# Fitting an antibody to the helices of a YciI-like protein

How does an antibody grip a helical surface where charged, polar and oily side chains sit side by side? Any polar group it covers gives up water and needs something in return, and every side chain must fit the space available. Here the surface belongs to a YciI-like protein from Pseudomonadota, and the binder is an antibody Fv.

Target sequence: MKNIFVVILRYIVPIETIDEYRSAHLNFLDHLYTKGVFITSGTQNPRSGGIMLAKAENRSALKTILAEDPFNVHNLAEYQIIEFTPTRYSEKFKAILDETQ

Starting heavy and light chains: VH: EVQLQESGPSLVKPSQTLSLTCSVTGDSIRSREWSWIRKFPGNKLEYMGYIFADGRTYYHPSLKSRISITRDTSKNQYYLQLNSVTTEDTATYYCARLPFDYWGQGTSVTVSS VL: DIVLTQSPATLSVTPGDSVSLSCRASQSVGKALHWYQQKSHESPRLLIKYASELESGIPSRFSGSGSGTDFTLSINSVETEDFGMYFCQQGFGPHPTFGGGTKLEIK

Modelled complex:
Amino acid sequence: MKNIFVVILRYIVPIETIDEYRSAHLNFLDHLYTKGVFITSGTQNPRSGGIMLAKAENRSALKTILAEDPFNVHNLAEYQIIEFTPTRYSEKFKAILDETQ
Amino acid sequence: EVQLQESGPSLVKPSQTLSLTCSVTGDSIRSREWSWIRKFPGNKLEYMGYIFADGRTYYHPSLKSRISITRDTSKNQYYLQLNSVTTEDTATYYCARLPFDYWGQGTSVTVSS
Amino acid sequence: DIVLTQSPATLSVTPGDSVSLSCRASQSVGKALHWYQQKSHESPRLLIKYASELESGIPSRFSGSGSGTDFTLSINSVETEDFGMYFCQQGFGPHPTFGGGTKLEIK
Repeated sequence: MKNIFVVILRYIVPIETIDEYRSAHLNFLDHLYTKGVFITSGTQNPRSGGIMLAKAENRSALKTILAEDPFNVHNLAEYQIIEFTPTRYSEKFKAILDETQ
Repeated sequence: EVQLQESGPSLVKPSQTLSLTCSVTGDSIRSREWSWIRKFPGNKLEYMGYIFADGRTYYHPSLKSRISITRDTSKNQYYLQLNSVTTEDTATYYCARLPFDYWGQGTSVTVSS
Repeated sequence: DIVLTQSPATLSVTPGDSVSLSCRASQSVGKALHWYQQKSHESPRLLIKYASELESGIPSRFSGSGSGTDFTLSINSVETEDFGMYFCQQGFGPHPTFGGGTKLEIK
């Protein structure tokens, strides 16, 4: 069974401070893409935070991973984690769900 | 394949403005973040700043009074403008995609009379 | 700024030797420490990301280790193509910073 998580970041500091740490945050995201944790991510429109779609064993494992995000370490954003089970999906998305973690 | 290429003058006089162009192929500058980095004589690398996918910028505090990074999405190019240069700005200038997985070839700029 | 101090400044070796290059950070950067190679007249090339993760296409003779403030890049059996500059870079603080580099040269 594939555990899919939506991670919603809400910035709690001025955008200028977010921009200052964005390169560090991008390093963190790239690291987790390489490990197959993140499926996709992006900046919210309007720009008040970010959204990440992730695969993880469980919520606790994902919380441990997210604790290392520079935005989290430097207290720049708050994280909401929403877990769901995909019950409908496109054929292209099925390949992502079938990937071994 | 993502490729970046710098272009611009190799010689700029003190007090003038240094202007460089980065041409990007294989990726759209409307996505990701695009940066400028320079290497001084003596091999010191300095991160200068970047432009976001949405056109917003971040500049290193030491440069923010005289740096400007802009883009033209129709040409898939972004630009560096560094005002009031001195001989201490002599360096090789690189464009690079964050988080620095693709770099341009670099362009050597000398600030001299 | 987070200061990265690389040592030694120059390392002279014979092809076939195994070597280690050091990078020390002025404060903890966790594992967000990356290594680049730059040969003469070339752009930097990413070798190792996140202290120990080998970038795709990089030979397995390269490896990295460390966390926090002390990091090491190791090259087992140096080849002639490995001579050049090596830089570390932290991706943890408010903006990236680079070490001063280690020059790997033929003895």

All structures and outcomes here come from computation, and no affinity has been measured. Residues are numbered sequentially along each chain, not by an antibody scheme. Each step is compared with the baseline, the best design so far, which at first is the starting Fv.

## CDR-L3 and the surrounding loops

Step 1. Light F92, in CDR-L3, rests against target V73 and H74. Would light F92L be a step backward?

Result: No, predicted binding stands about still, and the baseline stays. Leucine contacts target P70 and V73, and its backbone hydrogen-bonds to H74, while light H34 and Y50 lose some contact with target N27. This patch seems to accept either hydrophobic side chain.

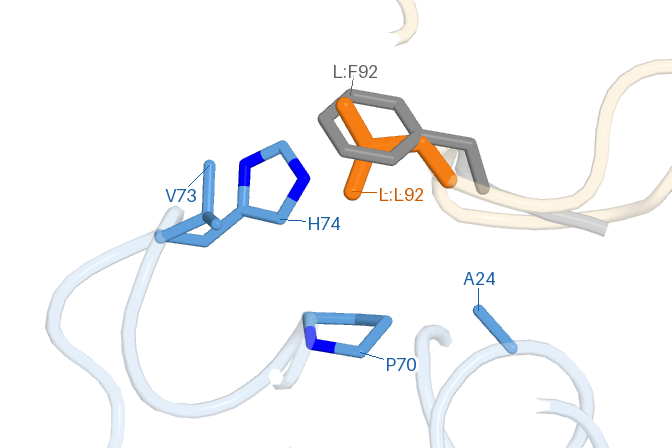
Light F92L beside target P70, V73 and H74, with the old side chain gray, the new one orange and target residues blue. Dashes in these pictures mark polar contacts in a single prediction; only those that persist from model to model count as bonds in the text.

Step 2. Light G91 only grazes target A24 and N27. Is light G91S worth synthesizing for tighter binding?

Result: Likely yes. Predicted binding improves, and this becomes the baseline. Serine settles against target N27, and the backbone of light F92 gains a hydrogen bond to target H74. A small polar side chain probably fills space that glycine leaves empty.

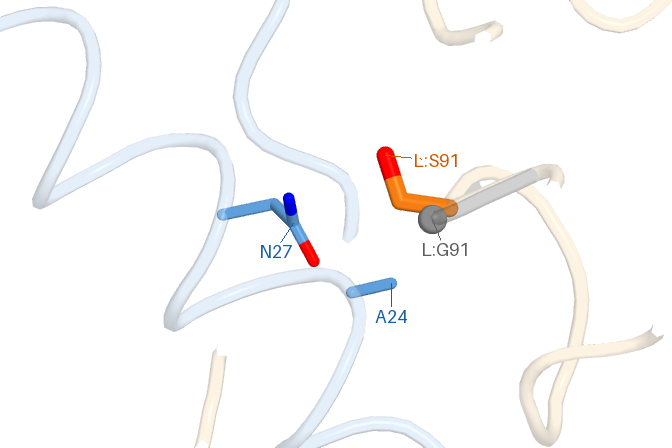
Light G91S with target A24 and N27.

Step 3. Heavy Y58 touches target E20, and light F92 lies against target V73 and H74. Light Y50 meets target H31 and hydrogen-bonds to the backbone of N27 and F28. What is the likely effect of heavy Y58W with light Y50F and F92A?

Result: Likely no real change in binding, so the baseline stays. Tryptophan reaches target D19 as well as E20. Phenylalanine loses the hydrogen bonds but lies against N27 and H31, and alanine keeps only the backbone bond to H74. The lost interactions may be dispensable, or gains may offset them.

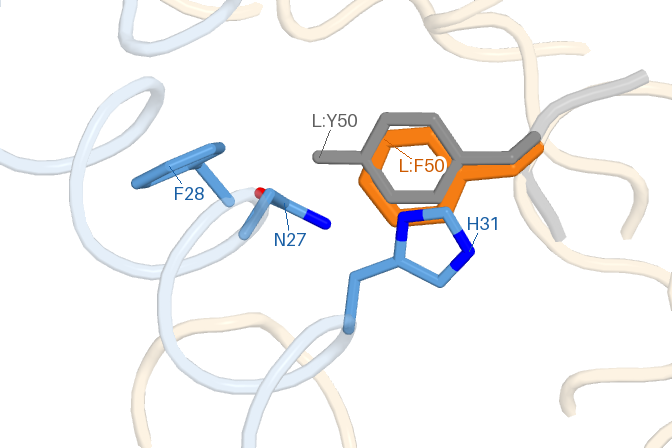
Light Y50F with target N27, F28 and H31.

Step 4. Heavy Y50 has no lasting target contact in this baseline, light S91 touches target N27, and light G93 brushes target Y21 and A24. Would you expect heavy Y50F with light S91K and G93D to destabilise the complex?

Result: Yes, it is predicted to be far less stable, and the set is dropped. No reliable bound arrangement emerges. Larger, charged side chains may crowd CDR-L3 against the helix, but no single replacement can be blamed.

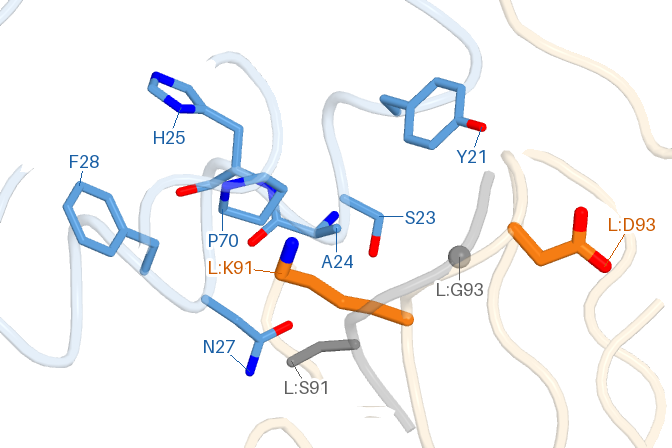
Light S91K and G93D laid onto the earlier design's pose, near target Y21, A24 and N27.

Step 5. Heavy D54, in CDR-H2, has no consistent partner here, while light G93 skims target Y21 and A24. Should you expect heavy D54H with light G93T to boost binding?

Result: No, expect a steep decline, so neither is kept. Histidine finds no partner, and threonine only grazes target A24. Light K49 gains a salt bridge to target D30, but light Y50 loses its hydrogen bonds and light E53 its bridge to target K35. Perhaps a side chain at light 93 shifts the whole fit, though the heavy replacement may contribute.

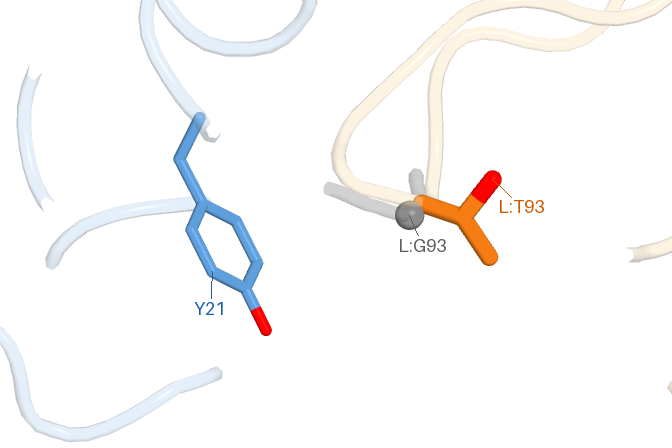
Light G93T with target Y21.

## The charged edges and the helix between them

Step 6. Light E53, in CDR-L2, touches and hydrogen-bonds to target H31 and forms a salt bridge with K35. Weaker or stronger with light E53D?

Result: Neither, by prediction, and the baseline stays. The shorter aspartate keeps the hydrogen bond and the salt bridge, suggesting that either acid can do this job.

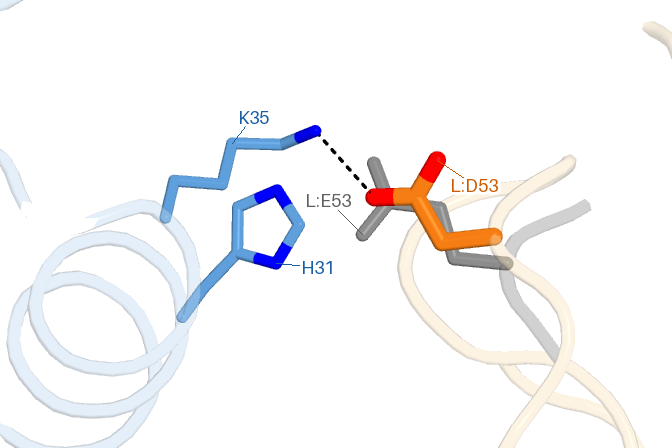
Light E53D with target H31 and K35.

Step 7. Heavy R56 forms a salt bridge with target D19 but also sits near the positive target R47. Would heavy R56K set the binder back?

Result: No, expected binding hardly moves, and arginine stays. Lysine loses the bridge and makes only slight contact with R47. A lost attraction and an eased repulsion may cancel.

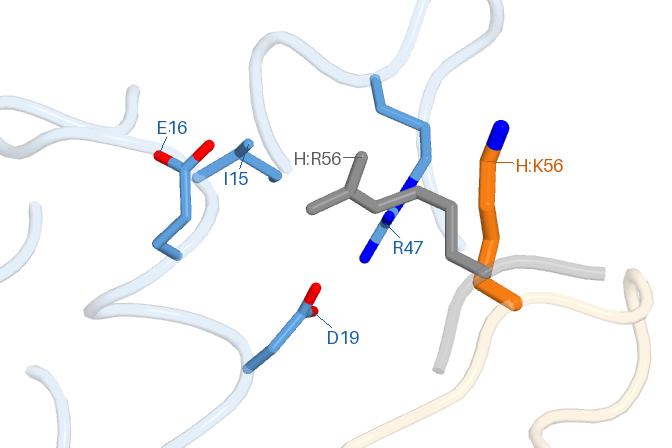
Heavy R56K with target D19 and R47.

Step 8. Heavy Y50 lacks a steady partner, heavy L98 in CDR-H3 lies against target S23 and L26, and light P94 meets target E20 and Y21. Is a variant with heavy Y50L, heavy L98V and light P94S worth making?

Result: No, it probably binds far worse, and it is discarded. The model cannot place it on the target with confidence. All these side chains shrink, and losing proline may loosen CDR-L3, but their effects cannot be separated.

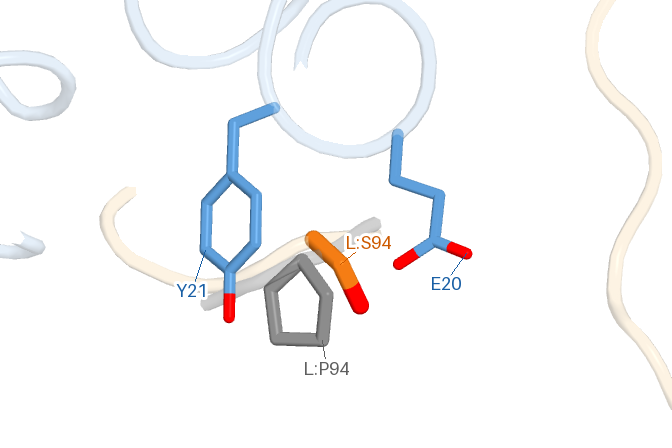
Light P94S with target E20 and Y21.

## Around target N27, H31 and P70

Step 9. Light Y50 lies against target H31, with hydrogen bonds to the backbone of N27 and F28. What is the likely effect of light Y50M?

Result: Likely a loss in binding, so tyrosine stays. Methionine still touches H31 but loses the hydrogen bonds. Phenylalanine also lacks them and was tolerated in step 3, albeit alongside other replacements, so the flat ring may matter more than the hydroxyl.

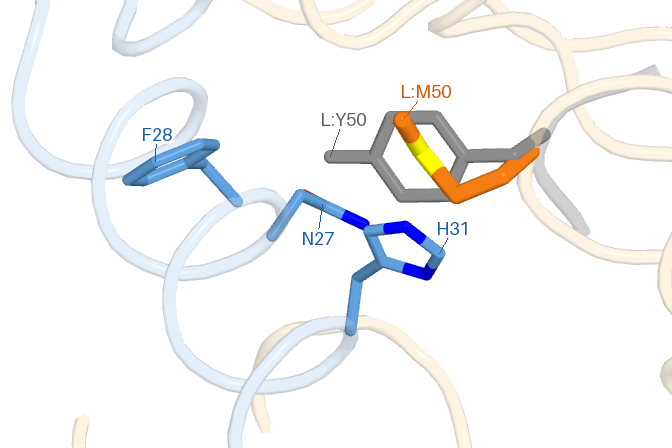
Light Y50M with target N27, F28 and H31.

Step 10. Light K31, in CDR-L1, has no steady target contact. Light F92 touches target V73 and H74, with a backbone bond to the latter. Would light K31T with F92L destabilise the complex?

Result: No, the complex is likely stabilised, and both enter the baseline. Threonine just reaches target E68, while leucine contacts P70 and V73 and keeps the backbone bond. F92L alone was neutral in step 1, which hints at K31T, but that was a different baseline and the pair may cooperate.

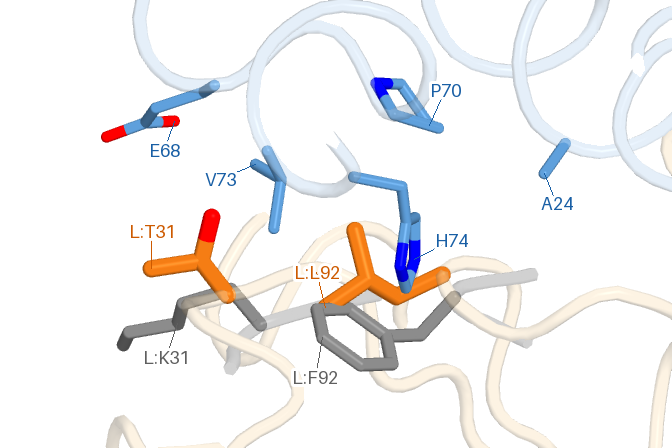
Light F92L and K31T with target E68, P70, V73 and H74.

Step 11. Heavy L98 now only brushes target S23, L26 and N27. Should you expect heavy L98R to boost binding?

Result: No, expect a decline, so leucine stays. Yet arginine presses against all these residues, hydrogen-bonds to N27 and the L26 backbone, and forms a salt bridge with target D30. The contacts do not explain the loss. Stripping water from a charged group may cost more than the new bonds repay.

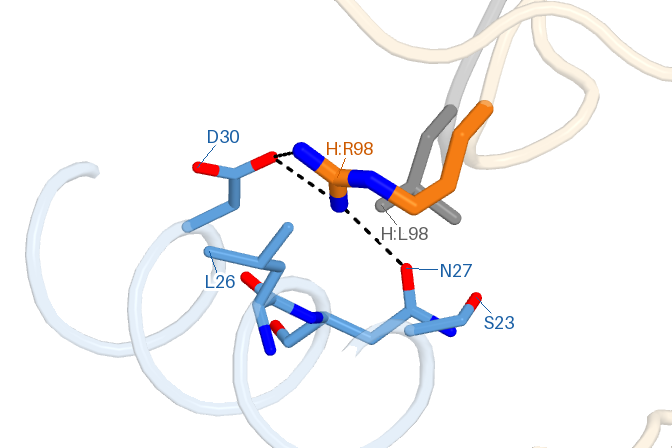
Heavy L98R with target S23, L26, N27 and D30.

Step 12. Light Y50 still meets target H31 and the backbone of N27 and F28. Weaker or stronger with light Y50L?

Result: Much weaker, by prediction, and it is not kept. Leucine retains only the H31 contact. Light E53 also loses its hydrogen bond to H31, and heavy R32 its salt bridge to target D30. As with methionine, a non-aromatic side chain seems a poor substitute for the ring.

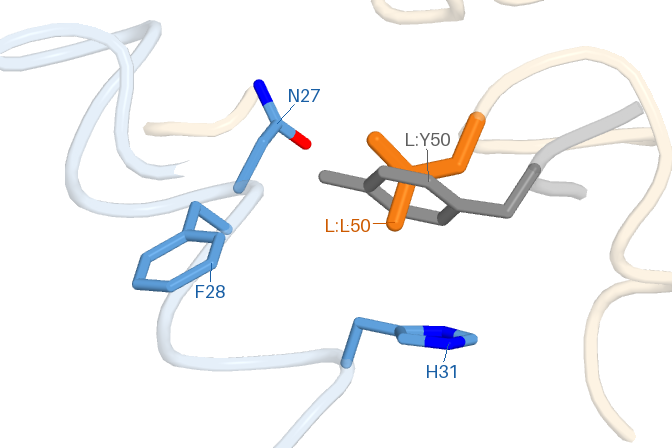
Light Y50L with target N27, F28 and H31.

Step 13. Light S91 now both touches and hydrogen-bonds to target N27. Would light S91G be a step backward?

Result: Yes, predicted binding worsens, and serine stays. Glycine loses N27 and merely grazes target A24. This mirrors step 2 and supports a real role for the serine side chain.

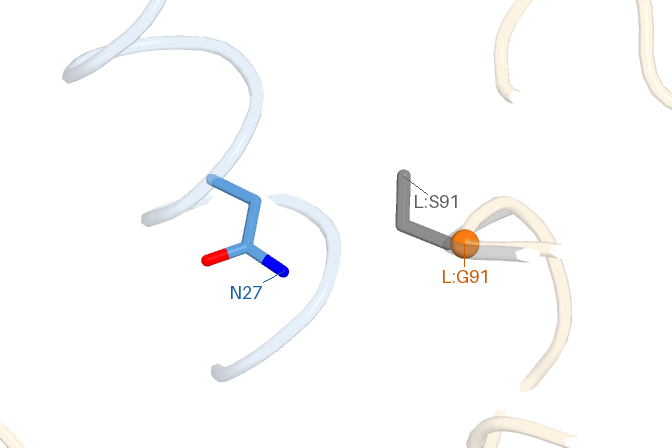
Light S91G with target N27.

## CDR-H2 and the face around target R22

Step 14. Heavy F52 spans target R22, S23 and L26, and light P94 rests against target E20 and Y21. Is heavy F52H with light P94I worth synthesizing?

Result: No, it probably binds far worse, so the baseline stands. Histidine touches and hydrogen-bonds to R22 but loses S23 and L26, while isoleucine keeps proline's partners. Reduced hydrophobic coverage or a changed loop shape could be responsible.

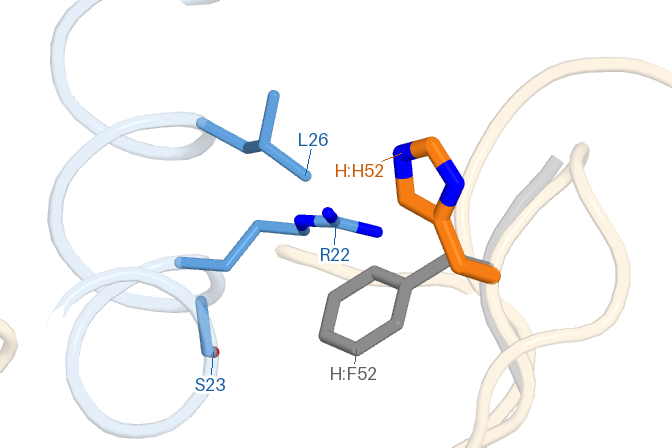
Heavy F52H with target R22, S23 and L26.

Step 15. Heavy R56 bridges to target D19 but lies near the like charges of R22 and R47. Heavy F100 has no steady target contact, and light E53 engages target H31 and K35. What is the likely effect of heavy R56Y and F100L with light E53D?

Result: Likely a gain in binding, and all three join the baseline. Tyrosine lies against target D19 and R22, leucine stays off the target, and aspartate keeps only the K35 bridge. Light T31 gains a hydrogen bond to target E68. A neutral ring plausibly relieves repulsion while adding contact that lysine did not offer, though this step does not isolate it.

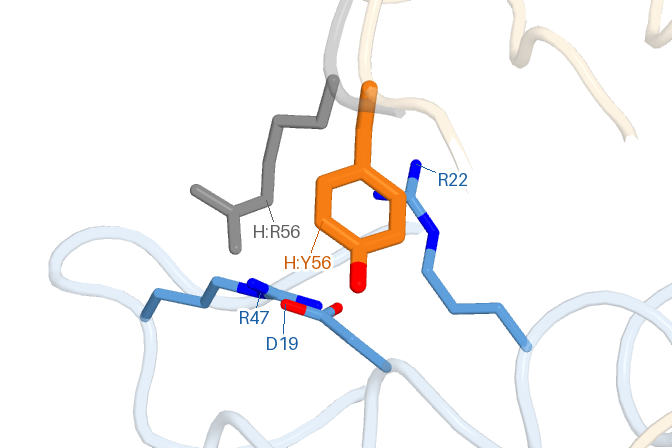
Heavy R56Y with target D19, R22 and R47.

Step 16. Heavy F52 covers target R22, S23 and L26, heavy A53 has no lasting contact, and light S91 touches target N27. Would heavy F52I and A53S with light S91A destabilise the complex?

Result: Yes, severely in the prediction, and the set is dropped. Isoleucine meets target R22 and R47 but leaves S23 and L26. Serine finds no partner, and alanine still touches N27. The salt bridges from heavy R32 to target D30 and heavy D54 to target R22 disappear. Lost coverage at heavy 52 is again a suspect, as is the missing hydroxyl at light 91.

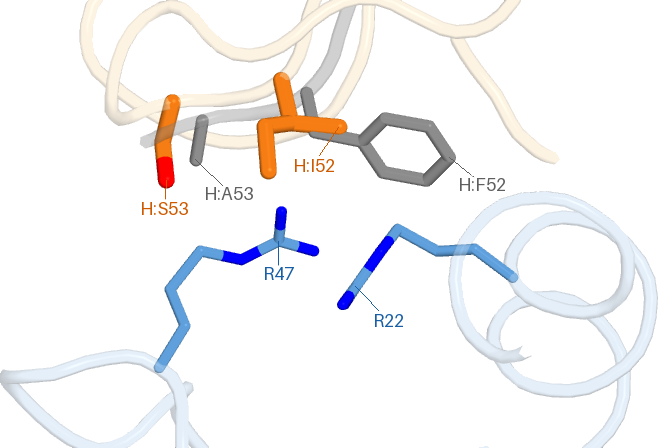
Heavy F52I and A53S near target R22 and R47, with the old binder laid onto the new pose.

Step 17. Heavy D54 now forms a salt bridge with target R22, and light G93 brushes target Y21 and A24. Should you expect heavy D54W with light G93W to boost binding?

Result: No, expect a large decline, and neither is kept. No dependable pose is found. One tryptophan removes the acid that pairs with R22, and the other probably lacks room beside the helix.

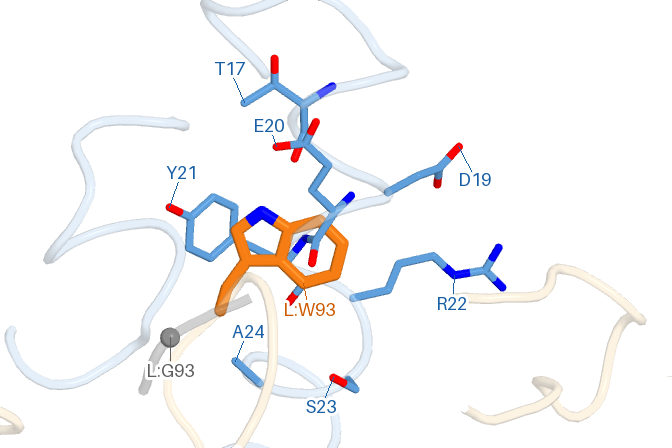
Light G93W laid onto the earlier design's pose, near target E20, Y21 and A24.

## What this target wants

The best design comes from step 15. It carries heavy R56Y and F100L with light K31T, E53D, G91S and F92L. Its modelled interface is confident, and it is predicted to bind far better than the start.

Final sequences: VH: EVQLQESGPSLVKPSQTLSLTCSVTGDSIRSREWSWIRKFPGNKLEYMGYIFADGYTYYHPSLKSRISITRDTSKNQYYLQLNSVTTEDTATYYCARLPLDYWGQGTSVTVSS VL: DIVLTQSPATLSVTPGDSVSLSCRASQSVGTALHWYQQKSHESPRLLIKYASDLESGIPSRFSGSGSGTDFTLSINSVETEDFGMYFCQQSLGPHPTFGGGTKLEIK

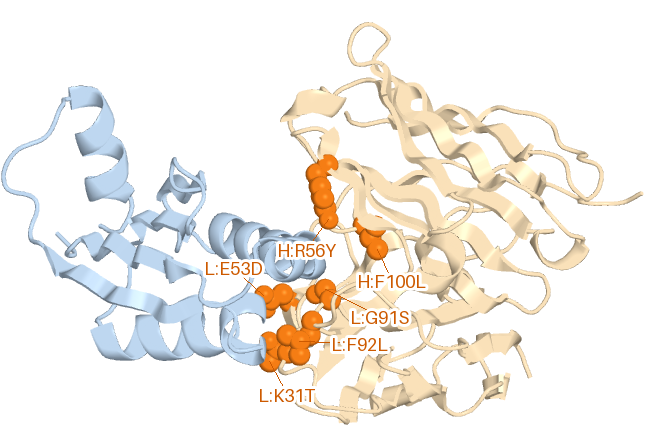
The whole final complex, with the target pale blue, the binder pale orange and side chains that differ from the start as orange spheres.

The clearest predicted preferences lie around target N27: a small polar serine at light 91, an aromatic ring at light 50 against target H31, and leucine over arginine at heavy 98. Light 92 accepts leucine or phenylalanine by target V73, and light 53 accepts either acid opposite target K35.

With less certainty, because the replacements came in groups, the predictions favor phenylalanine at heavy 52 across target R22, S23 and L26, tyrosine at heavy 56, and threonine at light 31 beside target E68. They also favor keeping heavy D54 near target R22, along with heavy Y50 and light G93 and P94. Every variant that changes one of those four fares far worse in the models.

The predictions argue against crowding CDR-L3, losing the ring at light 50, or placing a charge at the centre of the interface merely because it adds contacts.